Mutating a minibinder against a bacterial PTS sugar transporter subunit IIA

The starting design was a 64-residue minibinder that laid two helices across its target, the IIA subunit of a bacterial PTS sugar transporter. All structures and outcomes here are computed predictions, with no affinity measurements behind them.

Target sequence: MIDSDMLKRINVQILDGAQDWKEAIALCTRPLLQQGYITQRYIDTVIALTEKSGAYYLLTPVVALIHARPEDGVLKRQMAVTLLKNPVLFMGKSIPTKLLIALAATDSESHLDALSQIANVLADDKKMDKLLKAQDTDTLYTLITSP

Starting binder: MTKEEFKELEREYEYNLEFIREELREYNRYPDFDPEWFSLLFQLQKKLIKRRAEKIEKFEKENQ

Modelled complex:
């Protein structure tokens, strides 16, 4: 499940868009960087891995779970959620991505409950439809954290 | 739900499942393979298949 220890309401944002996938990664991770959950090296690592291996973090065409390994620069566990009003095209993909979930996990297993809940949200077609159309951050937060 | 709404839902499930199958196939080709991430994609695939089956069953019951 996703509780406030894993996703704080202030880490949910709705943005107009991004110029490209690099800016999208920077924007969706910025709350975690500014609050001290991750280092800049973590963000740089995601970008470098994307350039090397493609957009490995896509869960569906429209949803990304932006992450790297804990040793790449996670300081404390947290998530950030960003909905882009204007979706962004990731490297090598033909369909733009609209929902960006940034994950800071402190080890390989501490985030499994949050990831399982994310999978439940993604598998819920009615919830996903409302989520992708959300007009305010309170609605977005509630849809992601509610069962 | 209407028959047309069900058909659109089925198209979305099929599209997402095909995407996940392609990602699973492509991920094995990357030199920085992440087995925990790969396992998560399998988990998502299983949840989508299960939810799709539940929607089919519900639609069939509602339209008998």
């Amino acid at each position: 499940m996703i509780d406030s220890d894993m996703l704080k309401r202030i880490n949910v944002q709705i943005l107009d868009g991004a110029q490209d996938w690099k800016e999208a990664i920077a924007l969706c991770t910025r709350p975690l960087l500014q609050q001290g959950y991750i280092t800049q090296r973590y963000i740089d690592t995601v970008i470098a891995l994307t350039e090397k291996s493609g957009a490995y973090y896509l869960l569906t065409p429209v949803v990304a779970l932006i992450h790297a390994r804990p040793e790449d620069g996670v300081l404390k566990r947290q998530m950030a959620v960003t909905l882009l009003k204007n979706p962004v095209l990731f490297m090598g993909k033909s369909i733009p991505t609209k929902l960006l979930i940034a994950l800071a996990a402190t080890d390989s297993e501490s985030h499994l409950d949050a990831l399982s809940q994310i999978a439940n949200v993604l598998a819920d077609d009615k919830k996903m439809d409302k989520l992708l159309k959300a007009q305010d951050t309170d609605t977005l937060y509630t849809l992601i954290t509610s069962p | 739900m209407t028959k047309e709404e069900f058909k659109e839902l089925e198209r979305e499930y099929e599209y997402n499942l095909e995407f996940i199958r392609e990602e699973l196939r492509e991920y094995n080709r990357y030199p920085d393979f992440d087995p925990e991430w790969f396992s998560l994609l399998f988990q998502l695939q299983k949840k989508l298949i299960k939810r799709r089956a539940e929607k089919i069953e519900k639609f069939e019951k509602e339209n008998q």

The binder's Phe19, Trp37, Leu40, Leu41 and Leu44 gathered around Leu59, in an exposed target loop. Its second helix also ran along the target helix bearing Ala119 and Ala123, with polar contacts around the edges. Each mutant was compared with the parent sequence, meaning the best design up to that point.

The first mutant combined K47S and R51L in the second helix. Lys47 had packed against the target's Ala119 and hydrogen-bonded to Asn120, while Arg51 had touched Ala123 and formed a salt bridge with Asp124. The modelled interaction got weaker, and no reliable pose emerged. Losing long polar side chains may have loosened this edge, but their effects could not be separated.

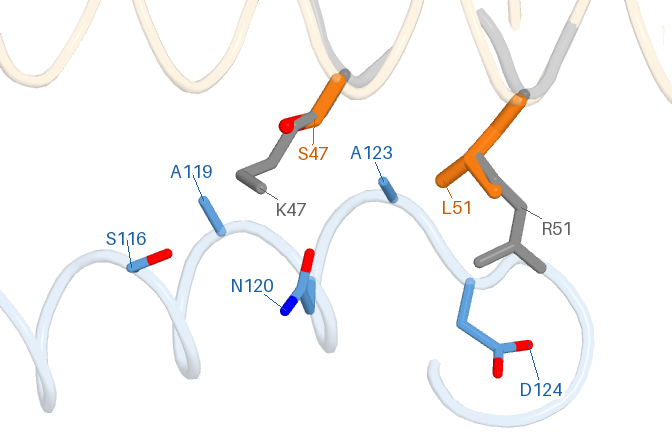
K47S and R51L overlaid on the parent pose near target Asn120 and Asp124, with old side chains gray, new ones orange and target residues blue. Dashes in these pictures mark polar contacts in a single prediction; some don't hold up in repeat predictions, and the text doesn't count them.

L48Y replaced a second-helix leucine that rested on the target's Ala123. Predicted binding weakened, leaving the binder's placement uncertain. A tyrosine ring may be too bulky where the helices approach closely.

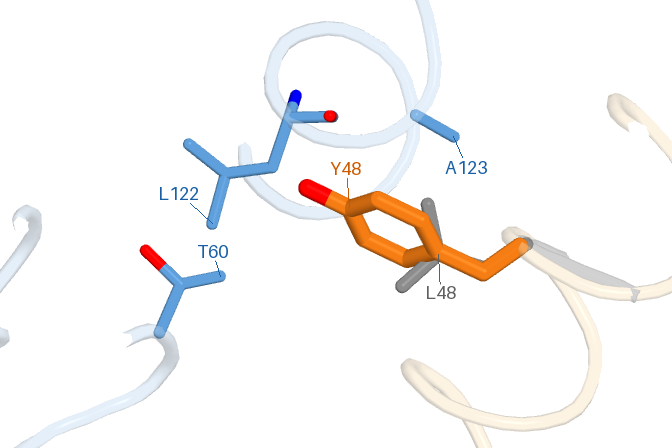
L48Y overlaid on the parent pose beside target Thr60, Leu122 and Ala123.

L44D and L48R changed that leucine together with Leu44, which sat against the target's Leu59, Ala119 and Leu122. The result was a weaker modelled interaction with no dependable pose. Charges on this nonpolar patch would probably shed water without finding good partners.

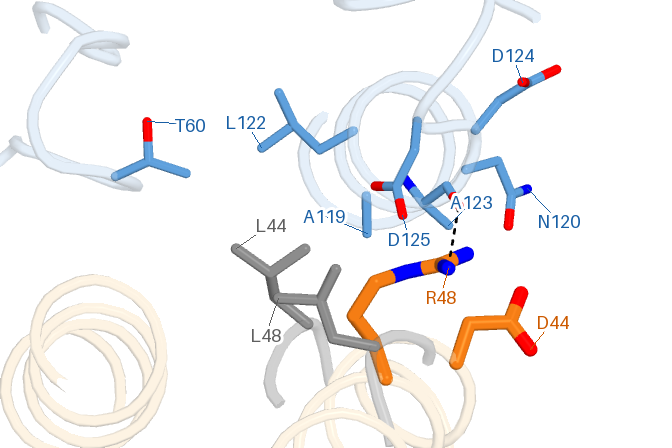
L44D and L48R with target Ala119, Leu122 and Ala123.

E23Q, in the first helix, came with D32N, in the connecting loop. Glu23 had formed a salt bridge with the target's Lys93, and Asp32 with Lys52. The modelled interaction grew stronger, and both mutations entered the parent sequence. Gln23 hydrogen-bonded to the backbone of target Leu58, Asn32 touched Leu49, and the binder's Glu36 gained a hydrogen bond to His111. Unlike a carboxylate, an amide can donate to backbone carbonyls, which may have helped, though neither mutation was tested alone.

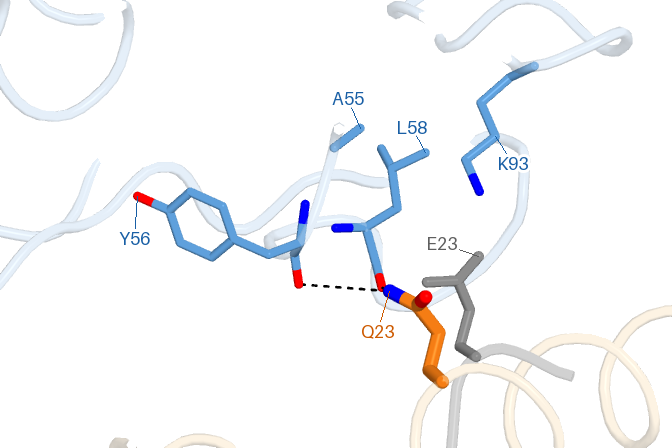
E23Q with target Ala55, Tyr56, Leu58 and Lys93.

N16R and R51V replaced a first-helix asparagine that grazed the target's Thr60 and Pro61, and the arginine paired with Asp124. This mutant was predicted to bind more weakly and could not be placed with confidence. Arginine might crowd the target loop, and valine suits helices poorly, so either could have contributed.

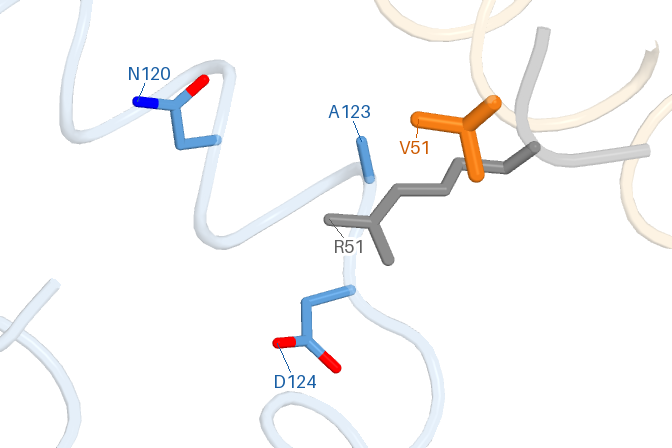
R51V near target Asn120, Ala123 and Asp124.

K47H changed only the lysine lying across the target's Ala119 and Asn120. The modelled interaction weakened, without a trustworthy pose. Histidine, like the earlier serine, probably lacked the reach to pack along the helix and still make the hydrogen bond.

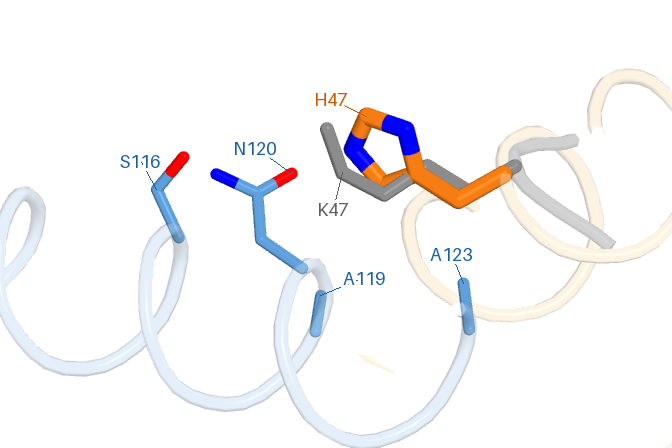
K47H overlaid on the parent pose near target Ala119 and Asn120.

L9D and E36D placed an aspartate in each helix. Leu9 had packed against the target's Asp125, and Glu36 had hydrogen-bonded to His111 and the Ser108 backbone. Computed binding was weaker and the pose unresolved. Repulsion between the new Asp9 and target Asp125 was one plausible cause.

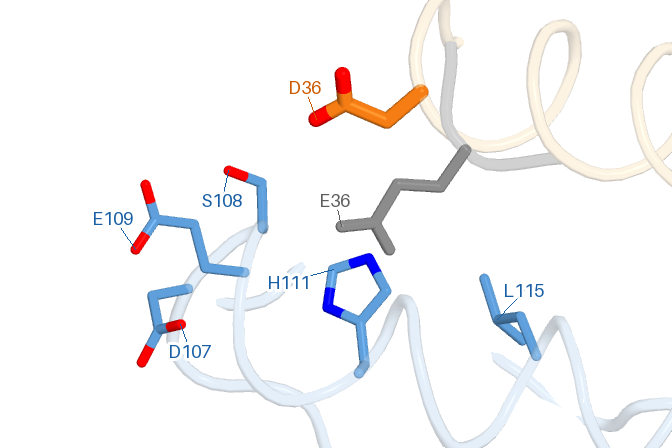
E36D near target Ser108, Glu109 and His111.

E36D was then paired with Y30L, replacing a loop tyrosine that touched the target's Ser53 and Tyr56. The modelled interaction stayed about the same, and the parent sequence was retained. Asp36 still bonded to His111, and Leu30 still touched Ser53. The shorter acid therefore seemed tolerable, pointing toward L9D as the previous mutant's problem.

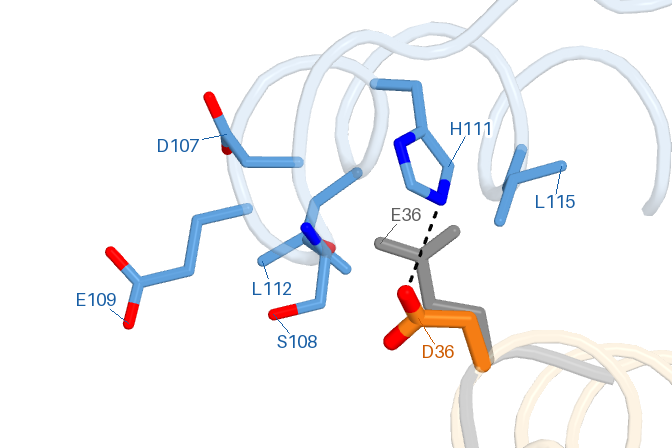
E36D with target Ser108, His111 and Leu112.

I20V shortened a first-helix residue that only brushed the target's Leu59, and was combined with L48Y, opposite Ala123. The modelled interaction became much weaker, with no credible pose. Since L48Y alone had cost less, albeit in an earlier parent, valine may have added a packing defect.

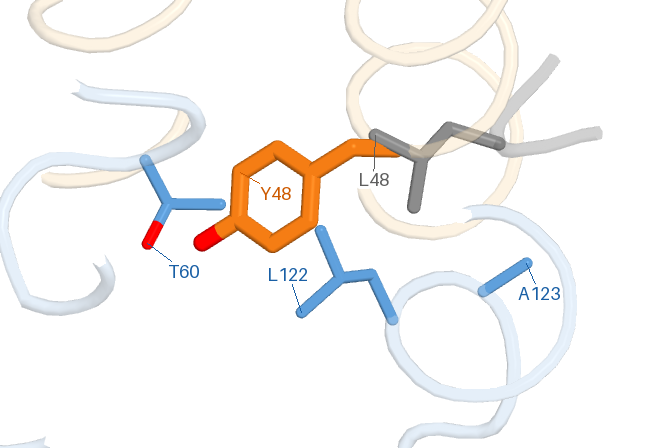
L48Y near target Thr60, Leu122 and Ala123.

E12R reversed the charge of a first-helix residue with no consistent target contact. Predicted binding strengthened, and the mutation was carried forward. Arg12 formed a salt bridge with the target's Asp129. With target Asp125 also nearby, a positive side chain probably suited this acidic patch better.

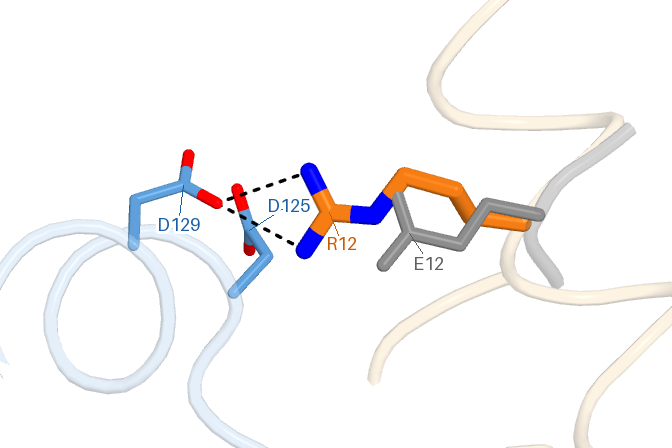
E12R with target Asp125 and Asp129.

Y13L changed the neighboring tyrosine, which lightly touched the target's Ala123 and Asp125. A weaker modelled interaction followed. Leu13 made no lasting contact, and the binder's Gln23 lost a hydrogen bond to the Tyr56 backbone, although Tyr27 now packed against that target residue. The missing hydroxyl may have mattered, since Tyr13 had bonded to Asp125 in the starting design.

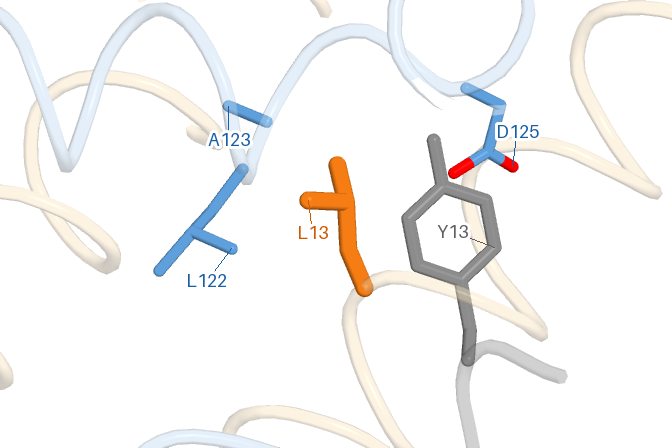
Y13L near target Leu122, Ala123 and Asp125.

Y15R and W37F altered an aromatic residue in each helix. Tyr15 had rested on the target's Pro61 and Ile95, while Trp37 lay against Tyr56 through Leu59, Leu65 and His67. The modelled interaction got much stronger, and this pair joined the parent sequence. Arg15 still touched Ile95, and Phe37 kept nearly all of tryptophan's partners. Elsewhere, the binder's Tyr27, Glu36 and Leu40 gained packing against Tyr56, Leu112 and Ala119, respectively. The smaller ring may have let the binder seat more closely, but this mutant could not apportion the gain.

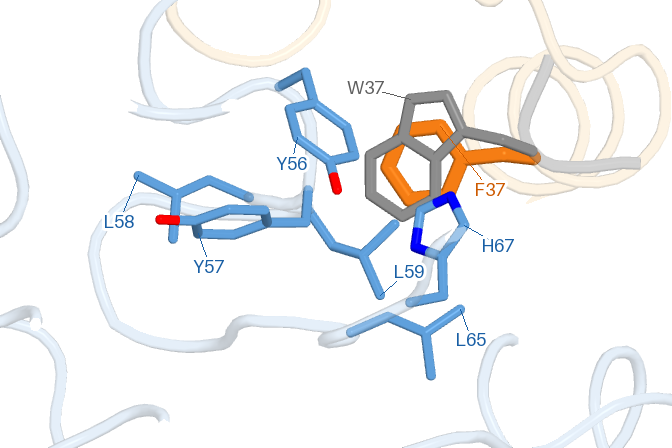
W37F among target Tyr56, Tyr57, Leu59, Leu65 and His67.

L9A and Y27F trimmed first-helix residues that packed against the target's Asp125 and Tyr56, respectively. Binding was predicted to weaken. Ala9 scarcely reached Asp125, Phe27 had no stable contact, and the bridge from Arg12 to target Asp129 disappeared, although Arg51 regained its bridge to Asp124. Together, the mutations probably loosened both ends of the helix.

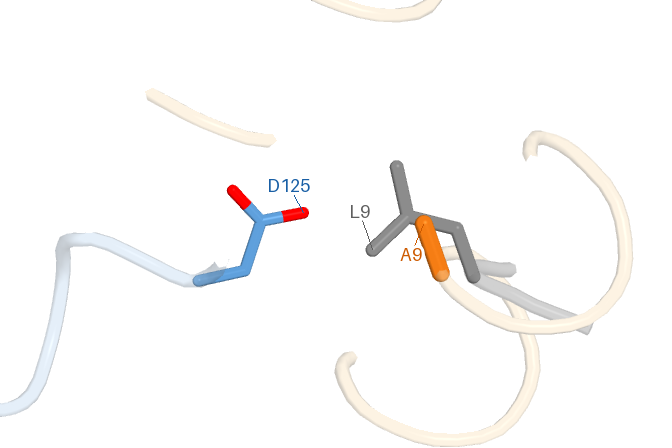
L9A beside target Asp125.

Y13H and L44R replaced the tyrosine now hydrogen-bonded to target Asp125 and the leucine packed against Leu59, Leu122 and Ala123. The modelled interaction weakened sharply. The binder shifted, neither new residue held a contact, and Leu9, Arg12 and Arg15 lost their target partners. As with L44D, charge on the nonpolar patch was a likely cause, though Y13H may have contributed.

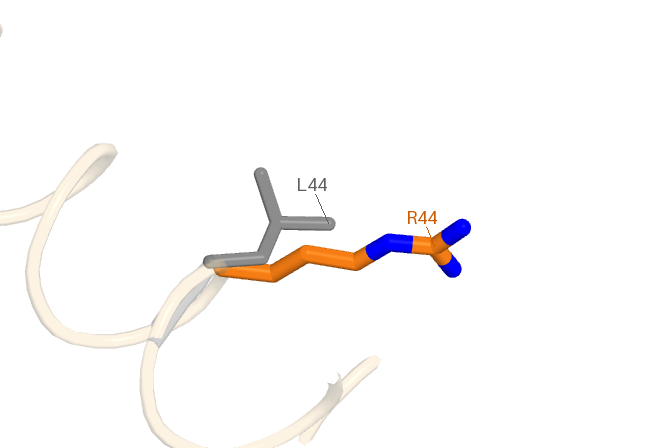
L44R with the old binder laid onto the new pose and no target residue close enough to draw.

F37W and L40F enlarged second-helix residues, the former facing the target's Tyr56 to His67 pocket and the latter touching Leu59, Leu115 and Ala119. The modelled interaction was far weaker. Trp37 bonded to the Tyr56 backbone and Phe40 kept leucine's partners, but the binder's Leu41 left Leu59 and Gln43 lost its hydrogen bond to Ser116. The added bulk may have wedged the helix away.

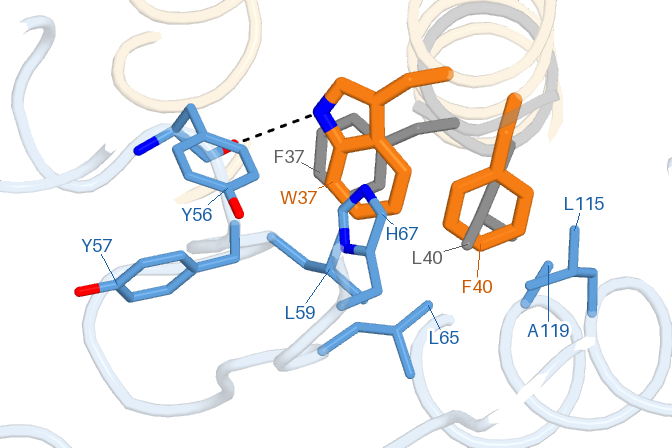
F37W and L40F with target Tyr56, Leu59, His67 and Leu115.

F37W was next combined with R51S, changing the same pocket residue and an arginine that by then only packed against target Ala123. Predicted binding fell steeply. Ser51 bonded to the Ala123 backbone, but Trp37 missed Leu59, the binder's Tyr27 and Tyr30 left Tyr56, and Leu40 left Ala119. These losses clustered around the larger ring, suggesting a poor fit.

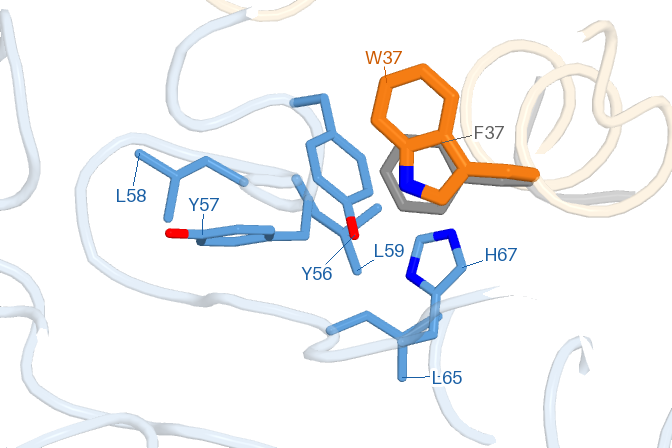
F37W among target Tyr56, Leu59, Leu65 and His67.

I20L changed only the branching of the side chain that skimmed target Leu59. The modelled interaction got much weaker. Leu20 made no regular contact, and the binder's Leu9, Asn16 and Tyr27 lost their packing, while new polar contacts formed elsewhere. So light a contact hardly explained the loss; isoleucine may instead have set the spacing between the binder's helices.

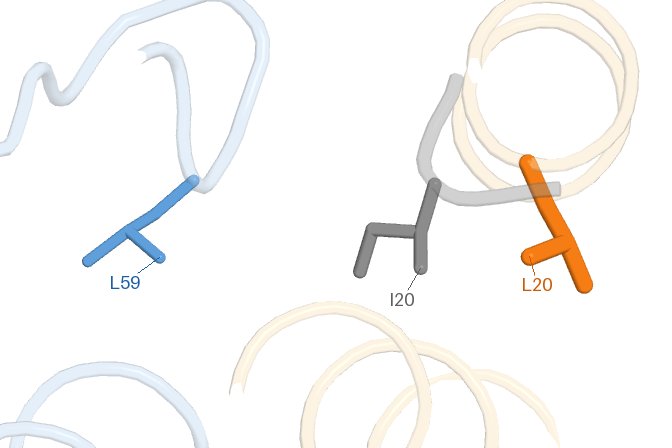
I20L beside target Leu59.

R51S alone shortened the arginine resting on target Ala123. The modelled interaction was essentially unchanged, and the parent sequence stood. Ser51 only grazed Ala123, so the arginine appeared dispensable in this background. That implicated tryptophan in the large loss from F37W with R51S, and supported a real contribution from W37F to the earlier gain.

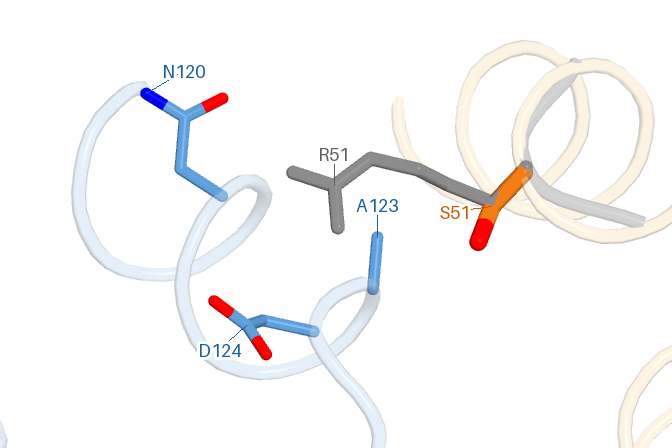
R51S near target Asn120, Ala123 and Asp124.

The best design overall carried E12R, Y15R, E23Q, D32N and W37F. Its modelled interaction was much stronger than that of the starting design, and its interface was predicted with confidence.

Final binder: MTKEEFKELERRYERNLEFIREQLREYNRYPNFDPEFFSLLFQLQKKLIKRRAEKIEKFEKENQ

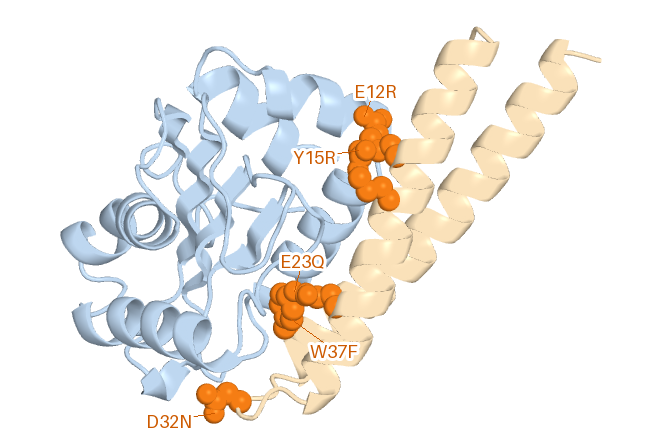
The final complex, with the target pale blue, the binder pale orange and side chains that differ from the start as orange spheres.

The predictions favor a closely fitted nonpolar center around target Leu59 and Ala123, supplied by the binder's Phe19, Phe37 and leucines 40, 41, 44 and 48, with Ile20 kept alongside. Around it, they favor Gln23 against the target loop's backbone, Lys47 reaching Asn120, and Leu9, Arg12 and Tyr13 facing the acidic Asp125 and Asp129. Binder positions 30, 36 and 51 appeared more forgiving. They argue against tryptophan at 37, tyrosine at 48, charges at 44 or 48, and acidic side chains opposite the target's aspartates.